A nanobody against acetolactate synthase from Paracoccaceae

We start with a 120-residue nanobody that has no convincing resting place on its target, an acetolactate synthase from Paracoccaceae, or possibly one domain of it. Nothing here is measured: every structure and every effect is a prediction.

The target sequence: MMRFVPIMALAVCYGVTAQAGFPKVPSNQMFELFQEGVLDEADNGRVYYLGLIAPEIAKGARVGYEAANKDIDVLCEHYALAKAMVPKDGGTPAHEVIIRLMDRAVEYGEVNPAVRQYMGFFDISKGTCVWH

The starting nanobody: QVQLVESGGGLVQAGGSLRLSCAASGSTSSFILMGWYRQAPGKQREVVATSVNGGPIHYADSVKGRFTISRDNDKNTVDLQMNNLKPEDTADYYCRAFRFGPSGKVLDYWGQGTQVTVSS

Numbering runs sequentially along each chain, without an antibody scheme. Mutations are always in the binder, and each candidate is built from, and compared with, the current lead.

Candidate 1. We begin in CDR2 with p.His58Lys, at a histidine with no defined partner. Bearing this substitution, the binder is predicted to bind less strongly. It still finds no reliable pose, so contacts cannot explain the drop. We keep the starting design.

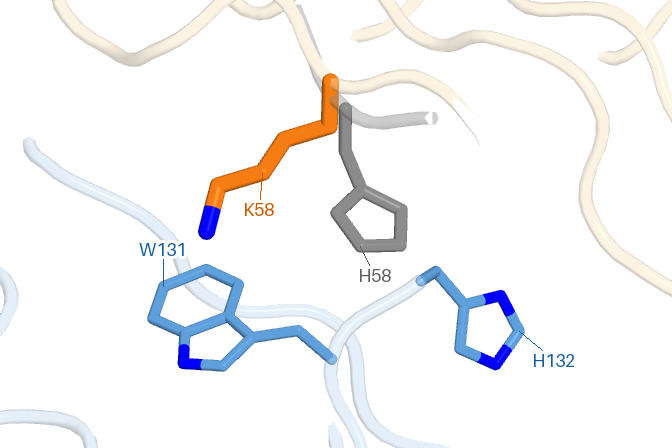
p.His58Lys near target Trp131 and His132, with the old side chain gray, the new one orange and the target's residues blue. Only one of the repeated predictions is pictured each time, with dashes for its possible hydrogen bonds; the text counts only contacts that most of the models share.

Candidate 2. p.Gly104Leu adds a side chain in CDR3, where the glycine has no known contacts. The result is a large predicted affinity gain. A pose emerges, with Leu104 against target Phe34 and its backbone hydrogen-bonded to that of target Glu107. A hydrophobic anchor probably helps the loop settle. This becomes the current lead.

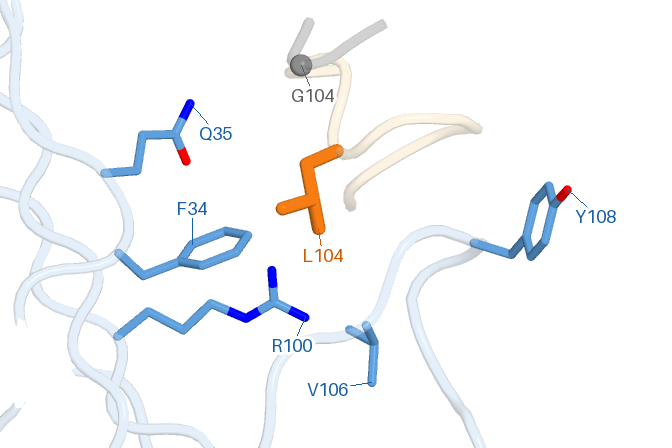
p.Gly104Leu with target Phe34, Gln35 and Tyr108.

Candidate 3. p.Leu33Val shortens a CDR1 residue lying on target Phe121, while p.Leu104Tyr replaces the leucine on target Phe34. The variant shows much poorer predicted binding. It docks differently: Val33 grazes target Met119, and Tyr104 meets target Met1 and Met2, with a backbone bond to Asp40. Either mutation could have upset the fit.

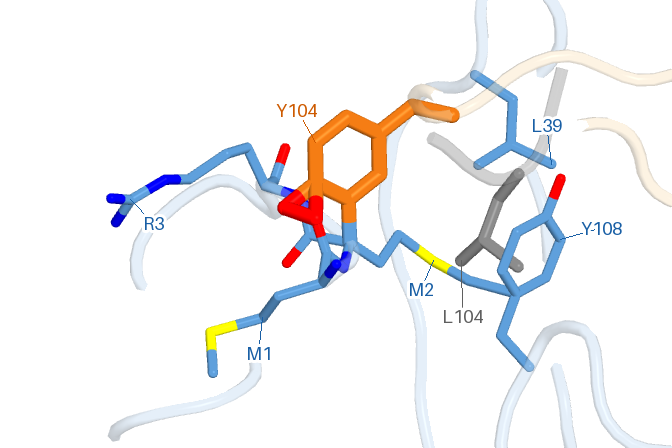
p.Leu104Tyr with target Met1, Met2 and Arg3, the old binder overlaid on the new pose.

Candidate 4. p.Gly101Ser changes a CDR3 glycine that brushes target Tyr108 and Gly109. With serine here, the binder is expected to bind far less strongly, and its pose becomes uncertain. Perhaps this version of the loop needs glycine's flexibility.

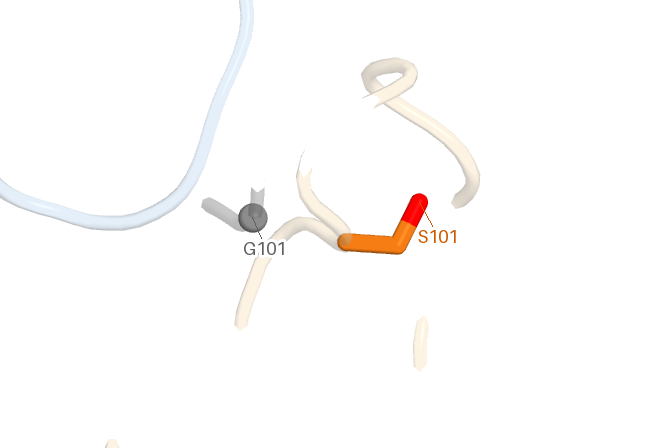
p.Gly101Ser, with no target residue close enough to draw.

Candidate 5. p.Ser30Asp and p.Phe31Ser alter CDR1 residues with no lasting hold on the target. We get a predicted affinity loss. Asp30 now reaches target Val111 and Ser31 stays unengaged, which does little to explain it.

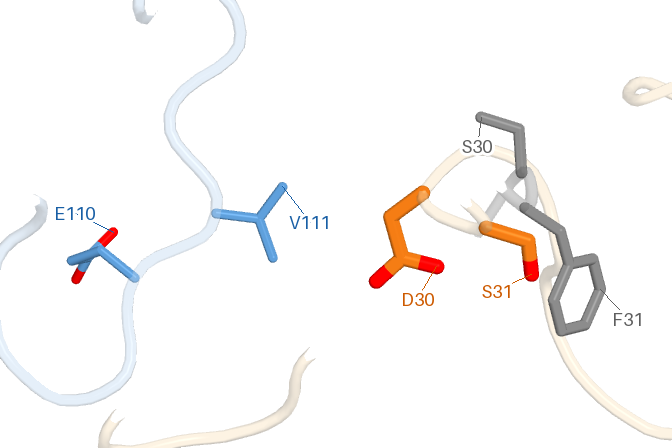
p.Ser30Asp and p.Phe31Ser with target Glu110 and Val111.

Candidate 6. p.Val106Pro replaces a CDR3 valine resting on target Leu39 and Tyr49. The variant shows poorer modelled binding. Proline keeps Leu39 but gives up Tyr49, and a new contact between binder Ser103 and target Tyr108 apparently fails to compensate.

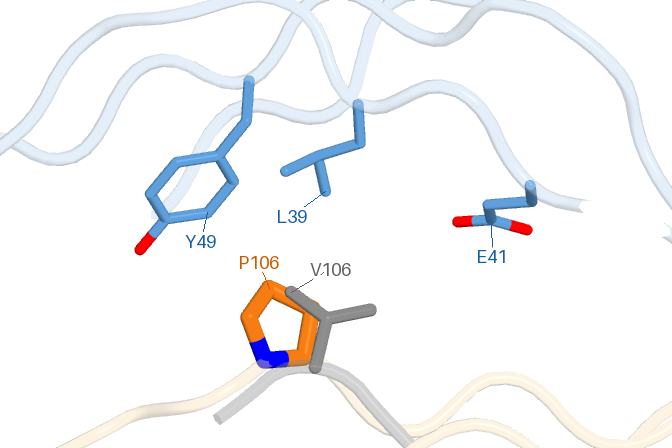
p.Val106Pro with target Leu39, Glu41 and Tyr49.

Candidate 7. Here we combine p.Thr50Asp, p.Gly54Val and p.Gly55Pro in CDR2 with p.Gly101Tyr. Thr50 lies against target His132 and hydrogen-bonds to its backbone. Gly54 skims target Tyr65 and Tyr118, Gly55 skims Tyr65, and Gly101 skims Tyr108 and Gly109. Bearing these substitutions, the binder is predicted to bind far less strongly, with no dependable pose. Replacing so many glycines may strain the loops, but we cannot single out a cause.

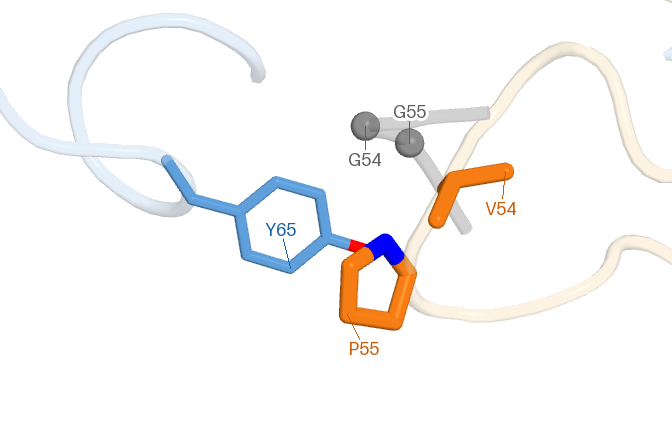
p.Gly54Val and p.Gly55Pro with target Tyr65, overlaid on the earlier pose.

Candidate 8. p.Phe100Leu, in CDR3, joins p.His58Lys, p.Gly101Ser and p.Val106Pro. Phe100 sits on target Arg100 and Met119. His58 touches target Trp131 and His132, bonding to the Trp131 backbone. Gly101 borders target Tyr108 and Gly109, and Val106 covers target Leu39 and Tyr49. Together they give a predicted affinity gain, and all carry into the current lead.

The pose shifts. On the target, Leu100 now meets Leu39, Tyr49 and Tyr108, Pro106 meets Leu39 and Asp40, Lys58 retains only His132, and Ser101 grazes Tyr108. Binder Gly54 also gains a backbone bond to target Met119. Notice that three of these mutations lost ground individually. Leu100 may cover the Tyr49 that proline vacates, but it is never introduced alone, so the credit belongs to the combination.

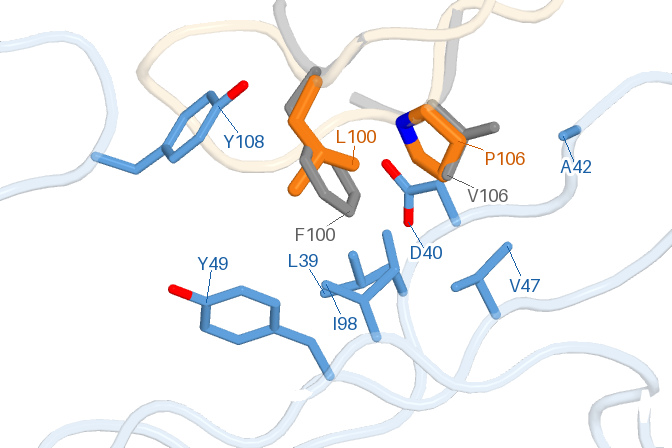
p.Phe100Leu and p.Val106Pro with target Leu39, Tyr49 and Tyr108, the old binder overlaid on the new pose.

Candidate 9. p.Val52Glu changes a CDR2 valine on target Phe121, and p.Leu104Pro changes a leucine that now lies on target Leu39, Tyr49 and Tyr108. The variant shows much poorer predicted binding and no settled pose. Burying a charge could be costly, as could trading an anchor for proline.

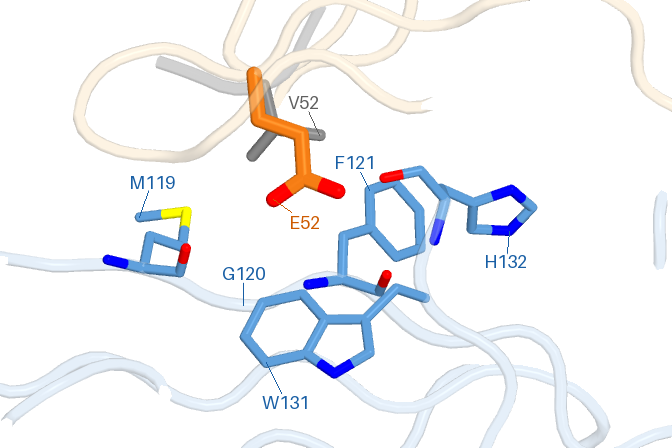
p.Val52Glu with target Met119 and Phe121, overlaid on the earlier pose.

Candidate 10. p.Leu100Tyr puts a ring where leucine nestles among target Leu39, Tyr49 and Tyr108. Bearing it, the binder is expected to bind far less strongly, and no clear pose survives. Phenylalanine served here in the earlier pose, so the shifted site may be too tight for tyrosine, or unsuited to its hydroxyl.

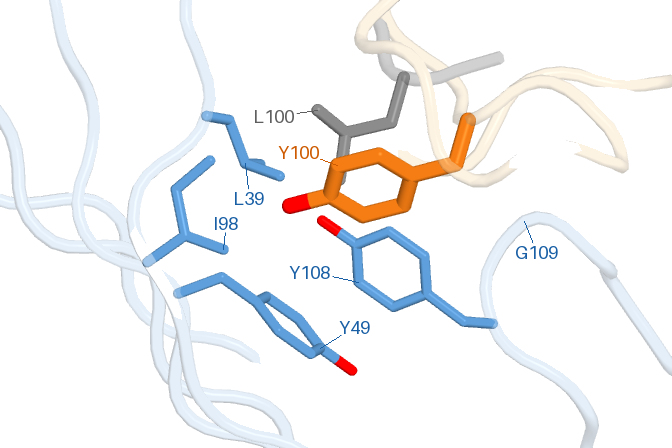
p.Leu100Tyr with target Leu39, Tyr49, Ile98 and Tyr108.

Candidate 11. We turn to p.Gly54Phe and p.Lys58Phe. Gly54 offers only its backbone bond to target Met119, and Lys58 leans on target His132. The pair brings a predicted affinity gain, and both enter the current lead. Phe54 keeps the bond and spreads over target Gln117, Tyr118 and Met119, while Phe58 contacts target Trp131 and His132. Ring packing plausibly outweighs the hydrogen bonds that binder Tyr37 and Thr50 lose with target His132.

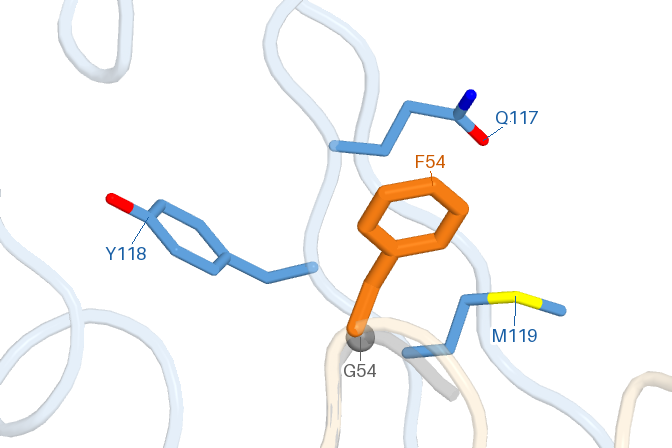
p.Gly54Phe with target Gln117, Tyr118 and Met119.

Candidate 12. p.Val52Asp replaces the valine now on target Met119 and Phe121, and p.Arg99Met replaces a CDR3 arginine at the fringe of target Tyr108. The variant shows much poorer computed binding and cannot be placed reliably. Again an acid faces a greasy surface, the likelier cause, though the mutations are not separated.

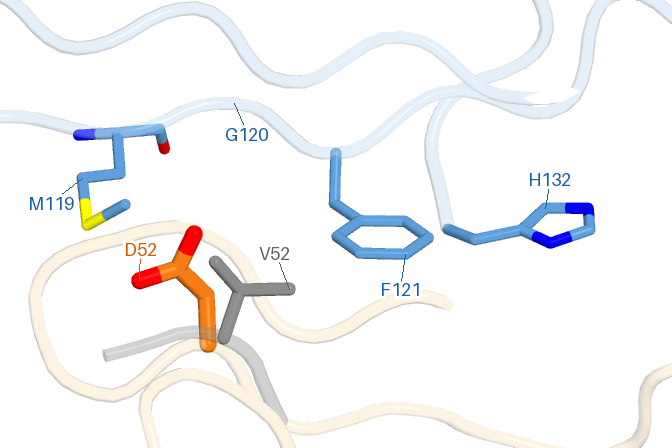
p.Val52Asp with target Met119 and Phe121, overlaid on the earlier pose.

Candidate 13. Consider p.Pro106Phe with p.Asp108Asn in CDR3. Pro106 touches target Leu39 and Asp40. Asp108 touches target Ala42 and bonds to the backbone of target Asp43, despite their like charges. With both substitutions, the binder is predicted to bind far less strongly. Phe106 reaches target Leu39, Val47 and Tyr49, and Asn108 moves to target Glu41. Elsewhere, binder Ile32, Arg45 and Gly55 lose contacts with target Phe121, Asn44 and Tyr65, respectively, suggesting that the local changes unsettle the wider interface.

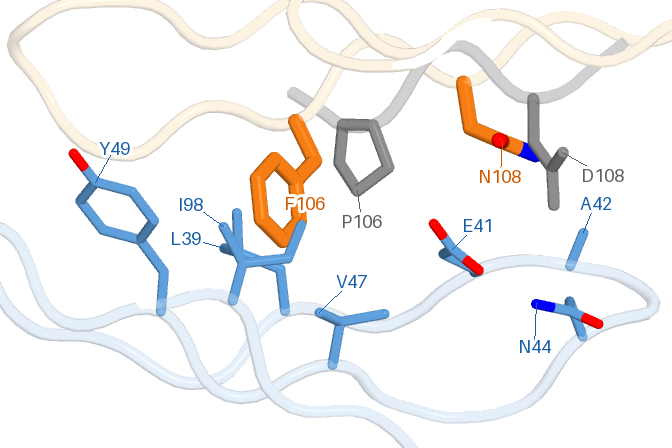
p.Pro106Phe and p.Asp108Asn with target Leu39, Glu41, Val47 and Tyr49.

Candidate 14. We combine p.Gly55Ala, p.Phe58Leu, p.Ser101Tyr and p.Asp108Arg. On the target, Gly55 bonds through its backbone to Tyr65, Phe58 covers Trp131 and His132, Ser101 grazes Tyr108, and Asp108 holds Ala42 and the Asp43 backbone. The outcome is a large predicted affinity loss, without a trustworthy pose. Arginine looks attractive beside an acidic loop, but any benefit is hidden among the other changes.

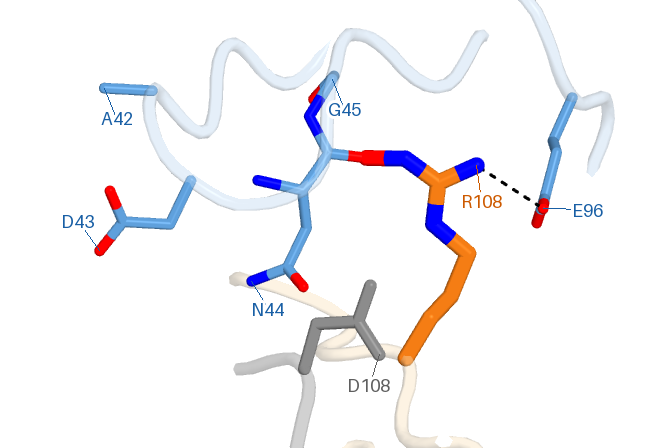
p.Asp108Arg with target Ala42, Asp43 and Glu96.

Candidate 15. p.Leu33Val trims the leucine on target Phe121, and p.Phe58Lys removes the ring on target Trp131 and His132. The variant shows much poorer predicted binding, and the pose is lost. An earlier lead tolerated Lys58, whereas both candidates with Val33 fare badly. That casts suspicion on the shorter side chain without isolating it.

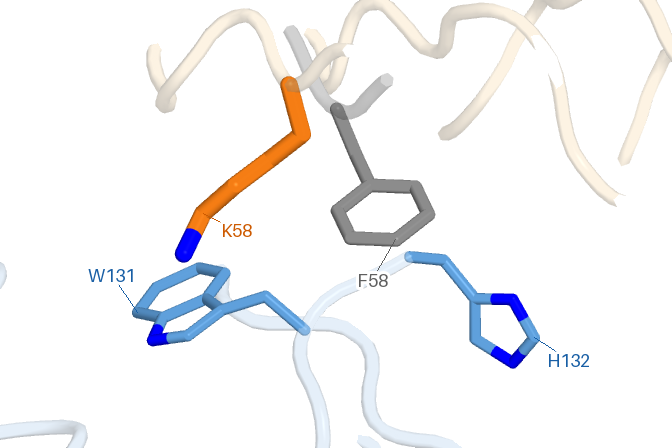
p.Phe58Lys with target Trp131 and His132.

Candidate 16. p.Phe54Ile replaces the ring lying across target Gln117, Tyr118 and Met119. Bearing isoleucine, the binder is expected to bind less strongly. The backbone bond and the packing on Gln117 and Met119 remain, but Tyr118 is released, so the ring's broader reach probably matters.

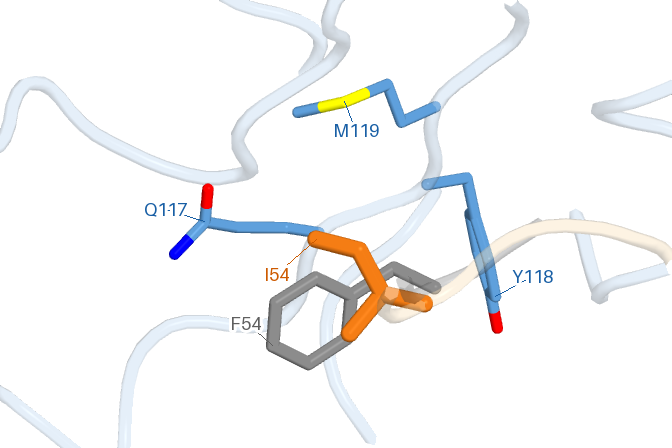
p.Phe54Ile with target Gln117, Tyr118 and Met119.

Candidate 17. p.Phe54Gly and p.Ser101Gly restore glycines, alongside p.Leu104Arg and p.Pro106Ser. On the target, Phe54 covers Gln117 through Met119, Ser101 grazes Tyr108, Leu104 engages Leu39, Tyr49 and Tyr108, and Pro106 meets Leu39 and Asp40. We see a predicted affinity loss. Gly54 keeps just its backbone bond, Gly101 skims target Tyr108 and Gly109, and Arg104 retains only Tyr108. Ser106 stays on target Leu39 and hydrogen-bonds to Asp40, but polar gains seemingly cannot replace the lost packing.

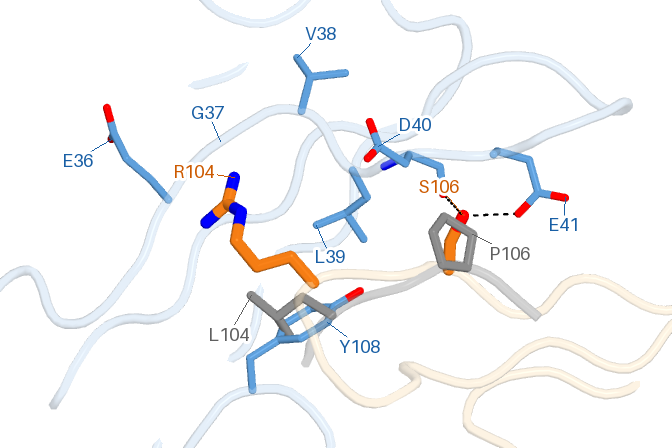
p.Leu104Arg and p.Pro106Ser with target Leu39, Asp40 and Tyr108.

Candidate 18. Now take p.Phe58Leu, p.Arg96Gln, p.Leu100Lys and p.Lys105Arg. Phe58 rests on target Trp131 and His132, and Arg96, in CDR3, forms a salt bridge with target Glu96. Leu100 sits among target Leu39, Tyr49 and Tyr108, and Lys105 just reaches target Asp40. The variant shows much poorer modelled binding and no definite pose. The missing ring, the broken salt bridge and a charge in a hydrophobic site could each contribute.

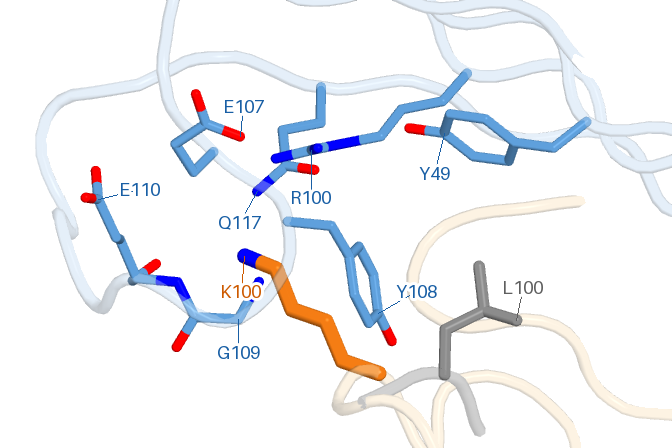
p.Leu100Lys with target Tyr49 and Tyr108, overlaid on the earlier pose.

The best design overall is candidate 11, with a confidently modelled interface and far better predicted binding than the start. It carries p.Gly54Phe, p.His58Phe, p.Phe100Leu, p.Gly101Ser, p.Gly104Leu and p.Val106Pro.

Its sequence: QVQLVESGGGLVQAGGSLRLSCAASGSTSSFILMGWYRQAPGKQREVVATSVNFGPIFYADSVKGRFTISRDNDKNTVDLQMNNLKPEDTADYYCRAFRLSPSLKPLDYWGQGTQVTVSS

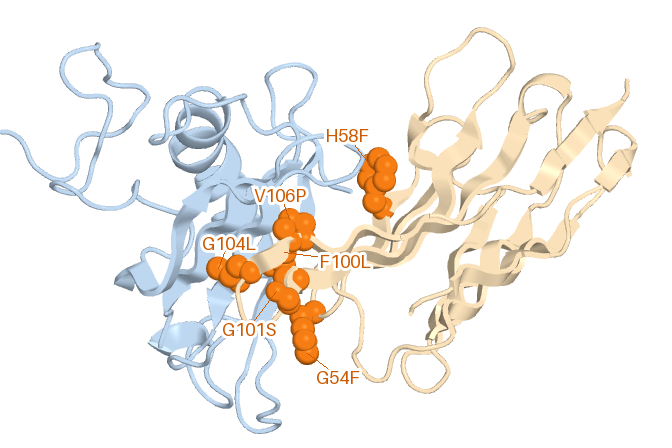
The final complex, with the target pale blue, the binder pale orange and side chains that differ from the start as orange spheres.

So what does this target want? The predictions favor leucines at binder positions 100 and 104, against target Leu39, Tyr49 and Tyr108, with Pro106 beside them in this combination. They favor hydrophobic Ile32, Leu33, Val52 and Phe98 around target Phe121. Aromatic rings suit position 54, along target Gln117 to Met119, and probably position 58, against target Trp131 and His132. Polar contacts complete the model: binder Arg96 pairs with target Glu96, framework Arg45 and Trp110 engage target Asp43, and the backbones of binder Phe54 and Gly55 bond to target Met119 and Tyr65.

The predictions disfavor tyrosine at binder position 100 and isoleucine at 54. Less certainly, since these changes come with others, they argue against acids at 52, charges at 100 or 104, shortening Leu33, and disturbing Pro106 and Asp108 together. Above all, they favor close hydrophobic packing, with each mutation judged alongside its neighbours.